Redesigning a minibinder for a bacterial DUF6389 family protein

The target was a bacterial DUF6389 family protein: MTRDEYIQHVEAVLGEHTESATSRLAAALIDVPPKVQKVEIQIFVDQDGEGFLDVRVELVGPDLFVLNRAIATYAELFRTRMTEEGLEPALPLMEPGGESFSVHDTLTDCAATWLSTVWVKTRRTAFHIPIVVVSHDGYGATTPFNLDHPA

The starting minibinder was: DDDDEEEEAEEALEKLISLIRQFKKFLKNSDSDDPDDRIRYRIHKKAIYDAERELKRALRNLNYRRRRRRRRR

In silico complex, binder last:
């Protein structure tokens, strides 16, 4: 599978979840307490091409535990689950080290691009707290970046 | 509760250790040509992936709290 073919498959899967992620992000940010200093949208991918992807909103500020419990219902914008029927949503399974491109960096960048689309669809005209898209493990070529200034 | 972050981190670490031990036992007895074992392999990897993320989050919360307490002294 080429890099472009991989991206097309990942974008198709993420696209099916855009409306859900948009609704969840909007809900998570409705009543952000004034003590919140920053919003992070964290991207987690596995290193080995299993196709595991989690995207979570985290609030940064005093009392992190309390802040994030308040948004826990909406915080996961995308989450993979592994069942006896397979990975759901079914992101492509790739062989470790068998590809001509970095799978974990490419998946991270696909998620980052997708989050820019999600942010636009939330229709927020003003949000005064910084929102940063980050890769938790430092993967990708496009992260970190601010959503108010998409790359 | 002041100790919630420490308890959360300890529970997350214990969970991760338990899952790694289960995975090692699975690998000892698995057959990579069996499609059911290929799925079970991925189920184990996903459980470990989830537990690692939870531990990292718990450690971040604990470190943030310890920096706040240090500054207030």
């Amino acid at each position: 599978m080429t890099r472009d073919e991989y991206i097309q498959h990942v974008e198709a899967v993420l696209g099916e979840h855009t409306e859900s992620a948009t609704s969840r992000l909007a809900a998570a940010l409705i009543d952000v307490p004034p003590k919140v200093q920053k919003v992070e949208i964290q991207i987690f991918v596995d290193q080995d091409g299993e196709g595991f992807l989690d995207v979570r909103v985290e609030l940064v500020g005093p009392d992190l535990f309390v802040l994030n419990r308040a948004i826990a219902t909406y915080a996961e914008l995308f989450r993979t689950r592994m069942t006896e029927e397979g990975l759901e949503p079914a992101l492509p399974l790739m062989e470790p080290g068998g590809e001509s491109f970095s799978v974990h960096d490419t998946l991270t960048d696909c998620a980052a691009t997708w989050l820019s689309t999600v942010w636009v669809k939330t229709r927020r005209t003003a949000f005064h707290i910084p929102i940063v898209v980050v890769s938790h493990d430092g993967y990708g070529a496009t992260t970190p970046f601010n959503l108010d200034h998409p790359a | 509760d002041d100790d919630d972050e420490e308890e959360e981190a300890e529970e997350a670490l214990e969970k991760l250790i338990s899952l790694i031990r289960q995975f090692k036992k699975f690998l000892k007895n698995s057959d990579s040509d069996d499609p059911d074992d290929r799925i079970r392999y991925r189920i184990h990897k996903k459980a470990i992936y989830d537990a690692e993320r939870e531990l990292k989050r718990a450690l971040r919360n604990l470190n943030y709290r310890r920096r706040r307490r240090r500054r207030r002294r």

All structures and effects on binding here were computed, with outcomes judged from modelled interfaces rather than measured.

The first design combined Y49I, R53N, Y64D and R68Q, and ranked far lower than the start, which remained the template. The binder's Y49 had hydrogen-bonded to target F44 and D54 while resting against F52, R53 had touched target F44, and Y64 had lain along the target's G61–L64 stretch. The variant could not be placed reliably, leaving it unclear which loss mattered.

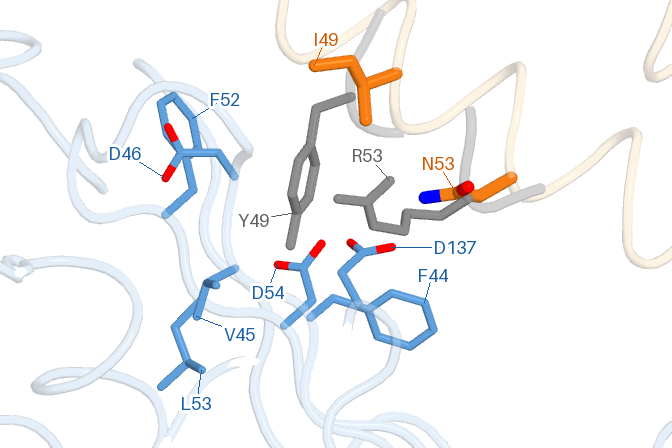
Y49I and R53N near target F44, F52 and D54, with old side chains in gray, new ones in orange and target residues in blue. Throughout, dashed lines are the polar contacts of just the one model drawn; the description keeps to bonds found in a majority of the models.

R42L, Y49I, R60K and Y64D together were predicted to be severely damaging. The binder's R42 had formed a salt bridge and a backbone hydrogen bond with target E50, and a leucine side chain can make neither. That was one possible cause, although no dependable complex emerged to support it.

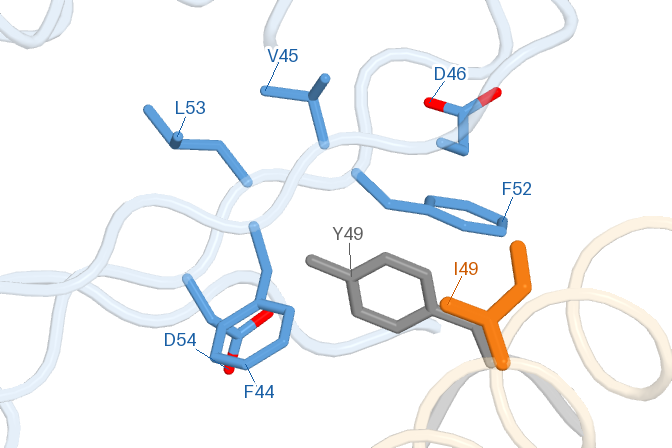
Y49I overlaid on the template's pose, beside target F44, F52 and D54.

With E5T, R38K and Y64D, the binder was predicted to bind far better, and this design became the template. T5, on the binder's first helix, sat against target F65, which E5 had only grazed, while position 38 stayed out of steady contact. D64 gave up the tyrosine's contacts with target G61 and P62 but hydrogen-bonded to the backbone of L64, despite the like charge of nearby D63. The binder's R60 also reached target L64, and its R65 paired with target D63. A closer fit at this end may explain the gain, though no single mutation could be credited.

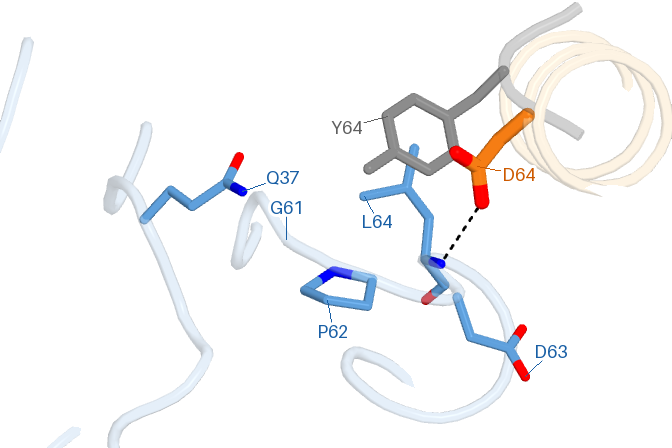
Y64D beside target G61, P62, D63 and L64.

A design carrying Y49F, R53D, K56Y and D64A was expected to be a weaker binder. F49 kept the ring contacts without the hydrogen bonds, and A64 lost the bond to the target's L64 backbone. In the template, R53 had formed salt bridges with target D54 and E76, whereas D53 put a negative charge beside D54. Y56 still touched target H136 but could not pair with D137. These polar losses probably added up.

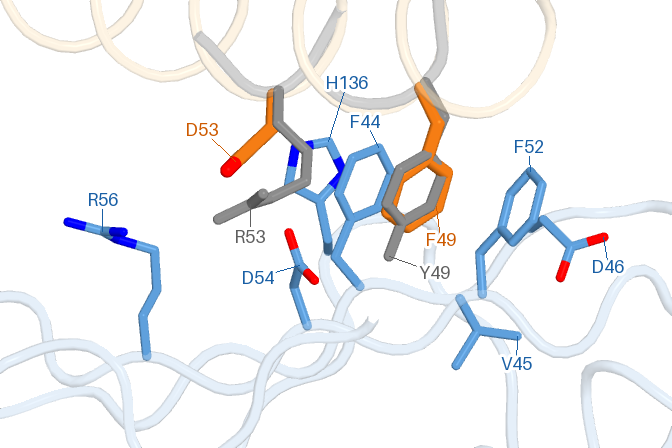
Y49F and R53D among target F44, F52, D54 and R56.

A12D, R21K, Y49E and R65A ranked far lower, with no trustworthy placement on the target. Binder positions 12 and 21 had made no lasting contact, so suspicion fell mainly on the others. Glutamate at 49 would bring a charge into a partly aromatic patch flanked by target D46 and D54, and alanine at 65 could not pair with target D63.

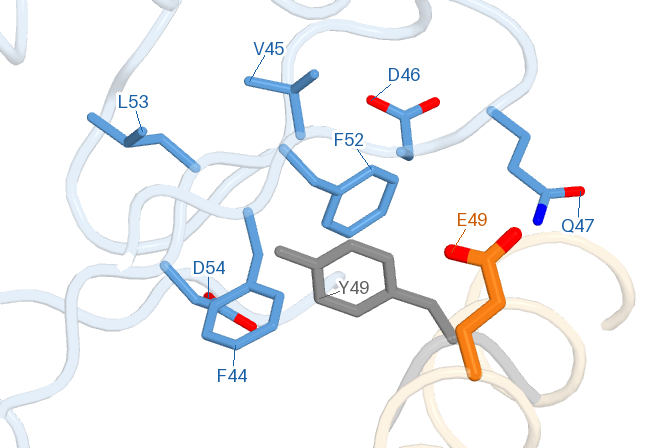
Y49E near target F44, D46, F52 and D54.

The combination of I43K, K46W and D64I was predicted to bind much worse, and its position was uncertain. The binder's I43 had rested on target M82, T83 and E84, while K46 lay between target F52 and M82 and hydrogen-bonded to the T80 backbone. A charge at 43 or a bulky ring at 46 may have fitted poorly, and I64 offered no polar side chain for the target's L64 backbone.

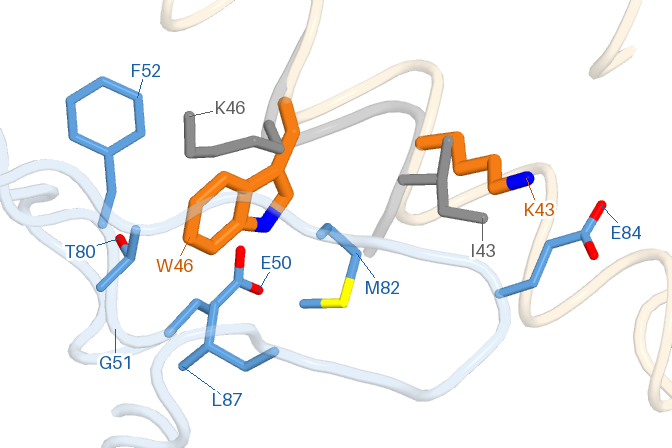
K46W and I43K near target F52, T80, M82 and E84.

D4Q, R42Q and D64H were predicted to be highly damaging as a set. The original binder residues had contacted target F65, E50 and L64, respectively. Each mutation removed a charge, but without a credible complex the size of the drop went unexplained.

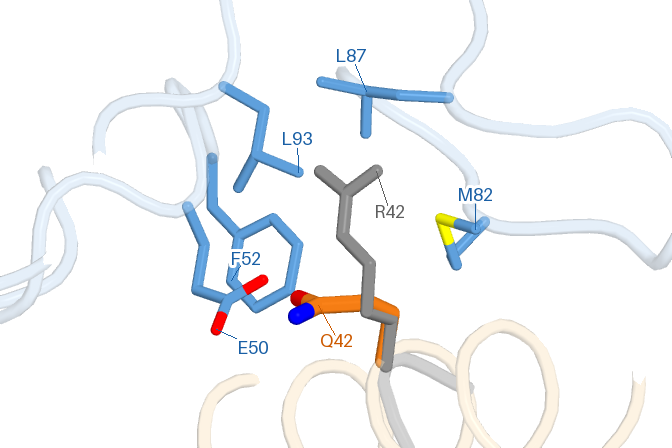
R42Q superimposed on the template's pose, near target E50, M82 and L93.

Next came R42I, K46E, R57Y and D64P, which ranked much lower and yielded no reliable structure of the pair. Two positive binder residues disappeared from the region near acidic target E50, one becoming negative. Tyrosine replaced an arginine that had touched target R56, and proline at 64 may have distorted the binder's second helix.

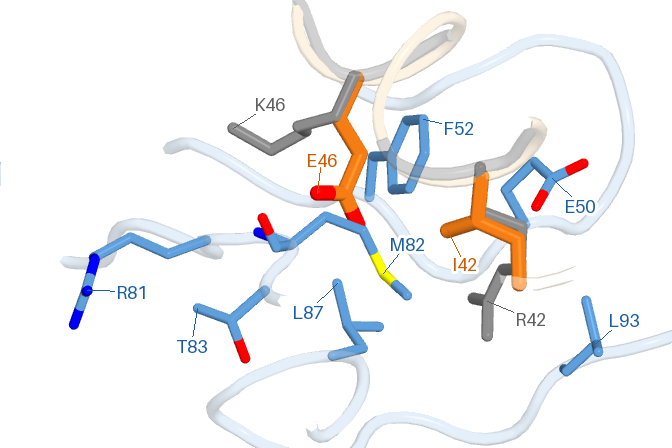
K46E and R42I overlaid on the template's pose, near target E50, F52 and M82.

Introducing E8R, Y49G and K56A gave a design expected to be a far weaker binder. R8 leaned against target F65, but G49 and A56 made no sustained contact, leaving target F52 and H136 without those partners. The binder's R42 also lost its bond to the target's E50 backbone, and I43 slipped off target E84. Stripping away side chains probably loosened the interface, and glycine also tends to destabilize helices.

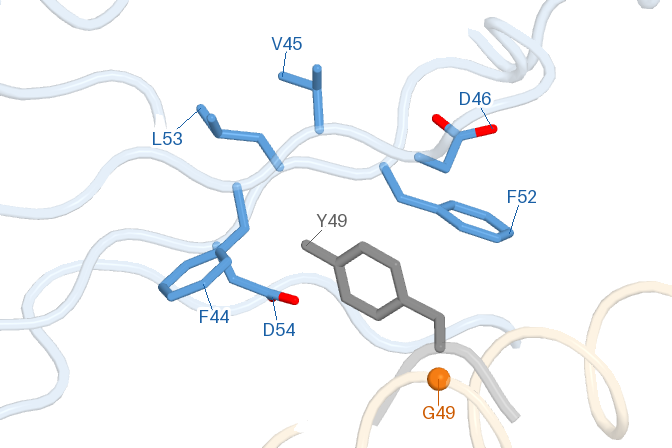
Y49G beside target F44, F52 and D54.

R42Y, I43T and R65Y were predicted to make binding much worse, and the binder's location became doubtful. The tyrosines could not reproduce the salt bridges to target E50 and D63, while threonine offered target M82 less nonpolar surface than isoleucine had.

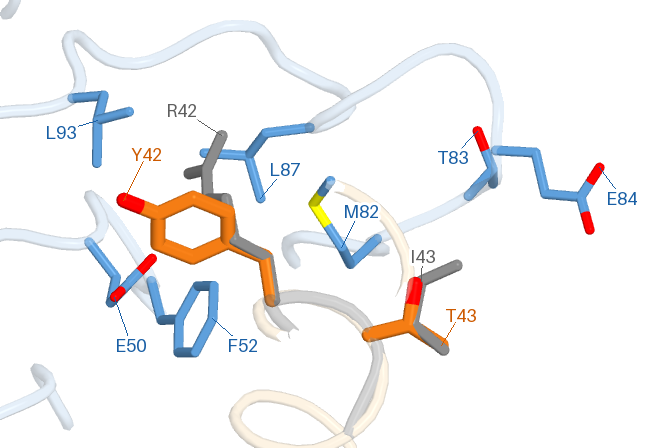
R42Y and I43T placed on the template's pose, near target E50, M82 and E84.

The design with R42Q, Y49F, K56I and R68H ranked lower than the template. Q42 still hydrogen-bonded to target E50 and touched M82 and L93, so the modelled complex could survive without arginine there. F49 lost the tyrosine's hydrogen bonds, I56 kept target H136 but lost D137, and H68 remained peripheral. The missing salt bridges may have contributed to the decline.

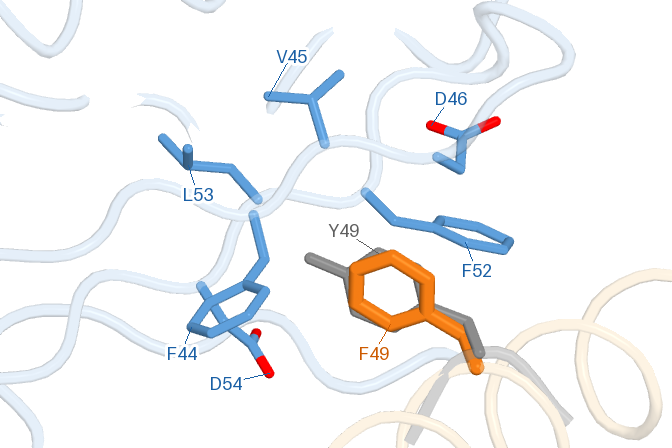
Y49F against target F44, V45, D46 and F52.

For E8S, R42P and K45E, the predicted damage was severe, with no convincing arrangement of the chains. The binder's E8 had only brushed target F65, but K45 had paired with target D48 and E50, which would be expected to repel glutamate. Proline at 42 removed another partner for E50 and risked kinking the helix.

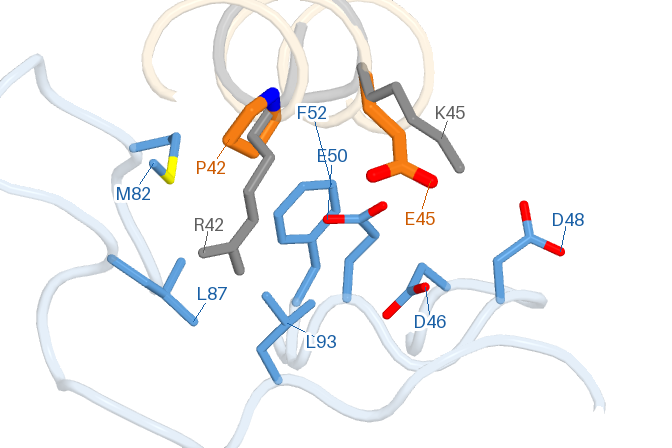
K45E and R42P overlaid on the template's pose, near target D48, E50 and F52.

K46L, Y49L, R53E and N61D produced a design that ranked far lower and could not be positioned with confidence. Leucine at 46 could not donate a side-chain hydrogen bond to target T80, and leucine at 49 lacked the tyrosine's ring and hydroxyl. E53 reversed a charge facing target D54 and E76, while D61 added one by target F65. Any of these could have contributed.

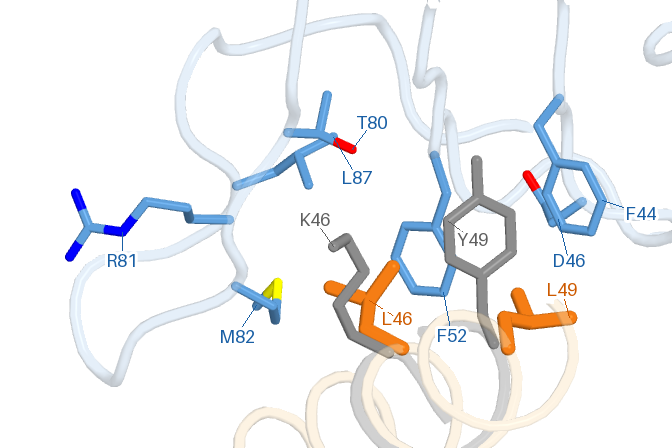
Y49L and K46L superimposed on the template's pose, near target F44, F52, T80 and M82.

A much weaker binder was expected from E8D, R42N, R57E and R68M. Binder positions 8 and 68 had been marginal, and asparagine at 42 was perhaps too short to span target E50, M82 and L93. Glutamate at 57 might have suited target R56, but the complex was too uncertain to show any such pairing.

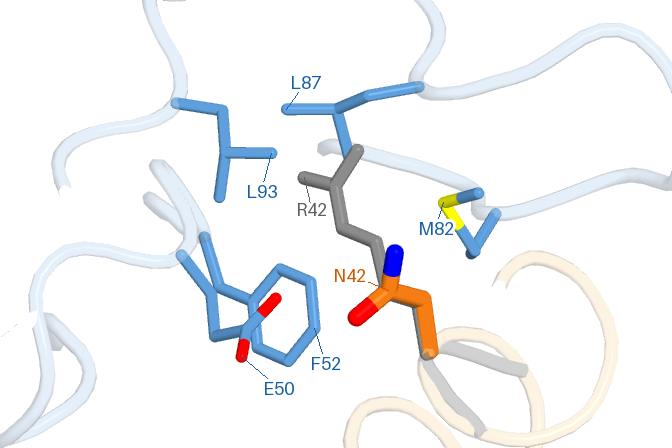
R42N placed on the template's pose, near target E50, M82 and L93.

Combining E8N, I43A, K45R and K46A was predicted to be very damaging, again without a dependable placement. R45 preserved the charge facing target D48 and E50. The alanines were likelier culprits, since they cut back two binder side chains that had covered target M82 and removed the group bonding to T80.

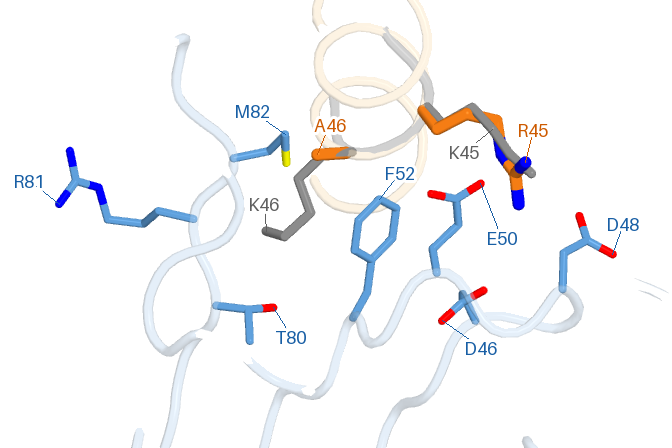
K45R and K46A overlaid on the template's pose, near target D48, E50, F52 and T80.

With Y49I, R53H, R60K and N61F, the binder was predicted to bind better, and the mutations were kept. I49 retained only target F52, H53 touched target F44 without the arginine's salt bridges, and K60 kept target E58 and L64 but lost E40. The binder's K56 also parted from target D137. However, F61 spread across target L64, F65 and N68, where asparagine had reached only F65. That added nonpolar contact plausibly outweighed the losses, although N61F was never tested alone. Y49I had appeared in two much lower-ranked designs, so its predicted effect should be read in the context of its companions.

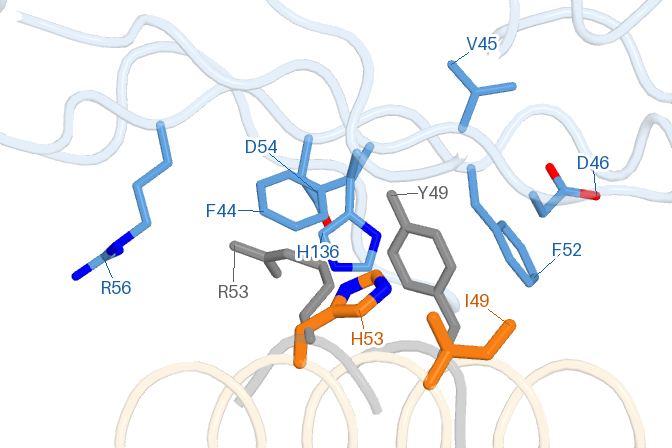
Y49I and R53H near target F44, F52, D54 and R56.

This was the best design overall, ranking far above the start with a confidently predicted interface. It carried E5T, R38K, Y49I, R53H, R60K, N61F and Y64D: DDDDTEEEAEEALEKLISLIRQFKKFLKNSDSDDPDDKIRYRIHKKAIIDAEHELKRALKFLNDRRRRRRRRR

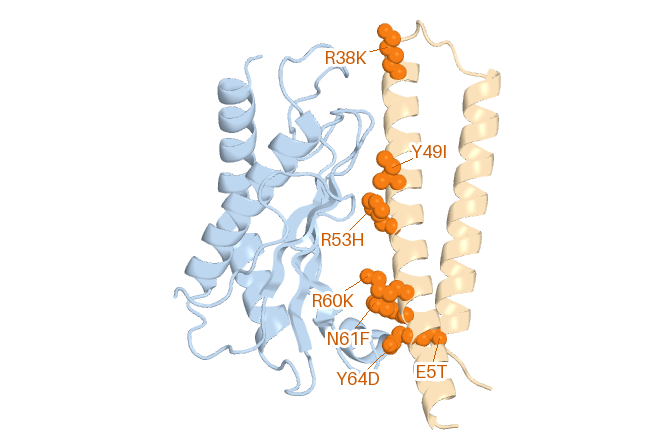
The final complex, with the target in pale blue, the binder in pale orange and side chains that differ from the start as orange spheres.

The predictions favored a binder whose second helix engaged two regions of the target. At one, binder R42 and K45 supplied positive charges for the acidic loop holding target D48 and E50, I43 gave nonpolar cover to target M82, and K46 reached target F52, T80 and D54. Every design that altered these positions ranked lower, though always with other mutations present. Binder position 49 accepted tyrosine or, in the right company, isoleucine against target F52, with histidine at 53 able to contact target F44.

At the other region, the predictions favored covering target L64 and F65 with an aromatic residue at binder position 61, supported by D4, T5 and E8 on the first helix. Around that patch, they favored aspartate at 64 for the target's L64 backbone and positive residues at 60 and 65 for target E58 and D63. They argued against acidic residues at 45, 46, 49 or 53, proline or glycine within the contacting helix, and trimming the side chains that covered target F52 and M82 down to alanine or glycine.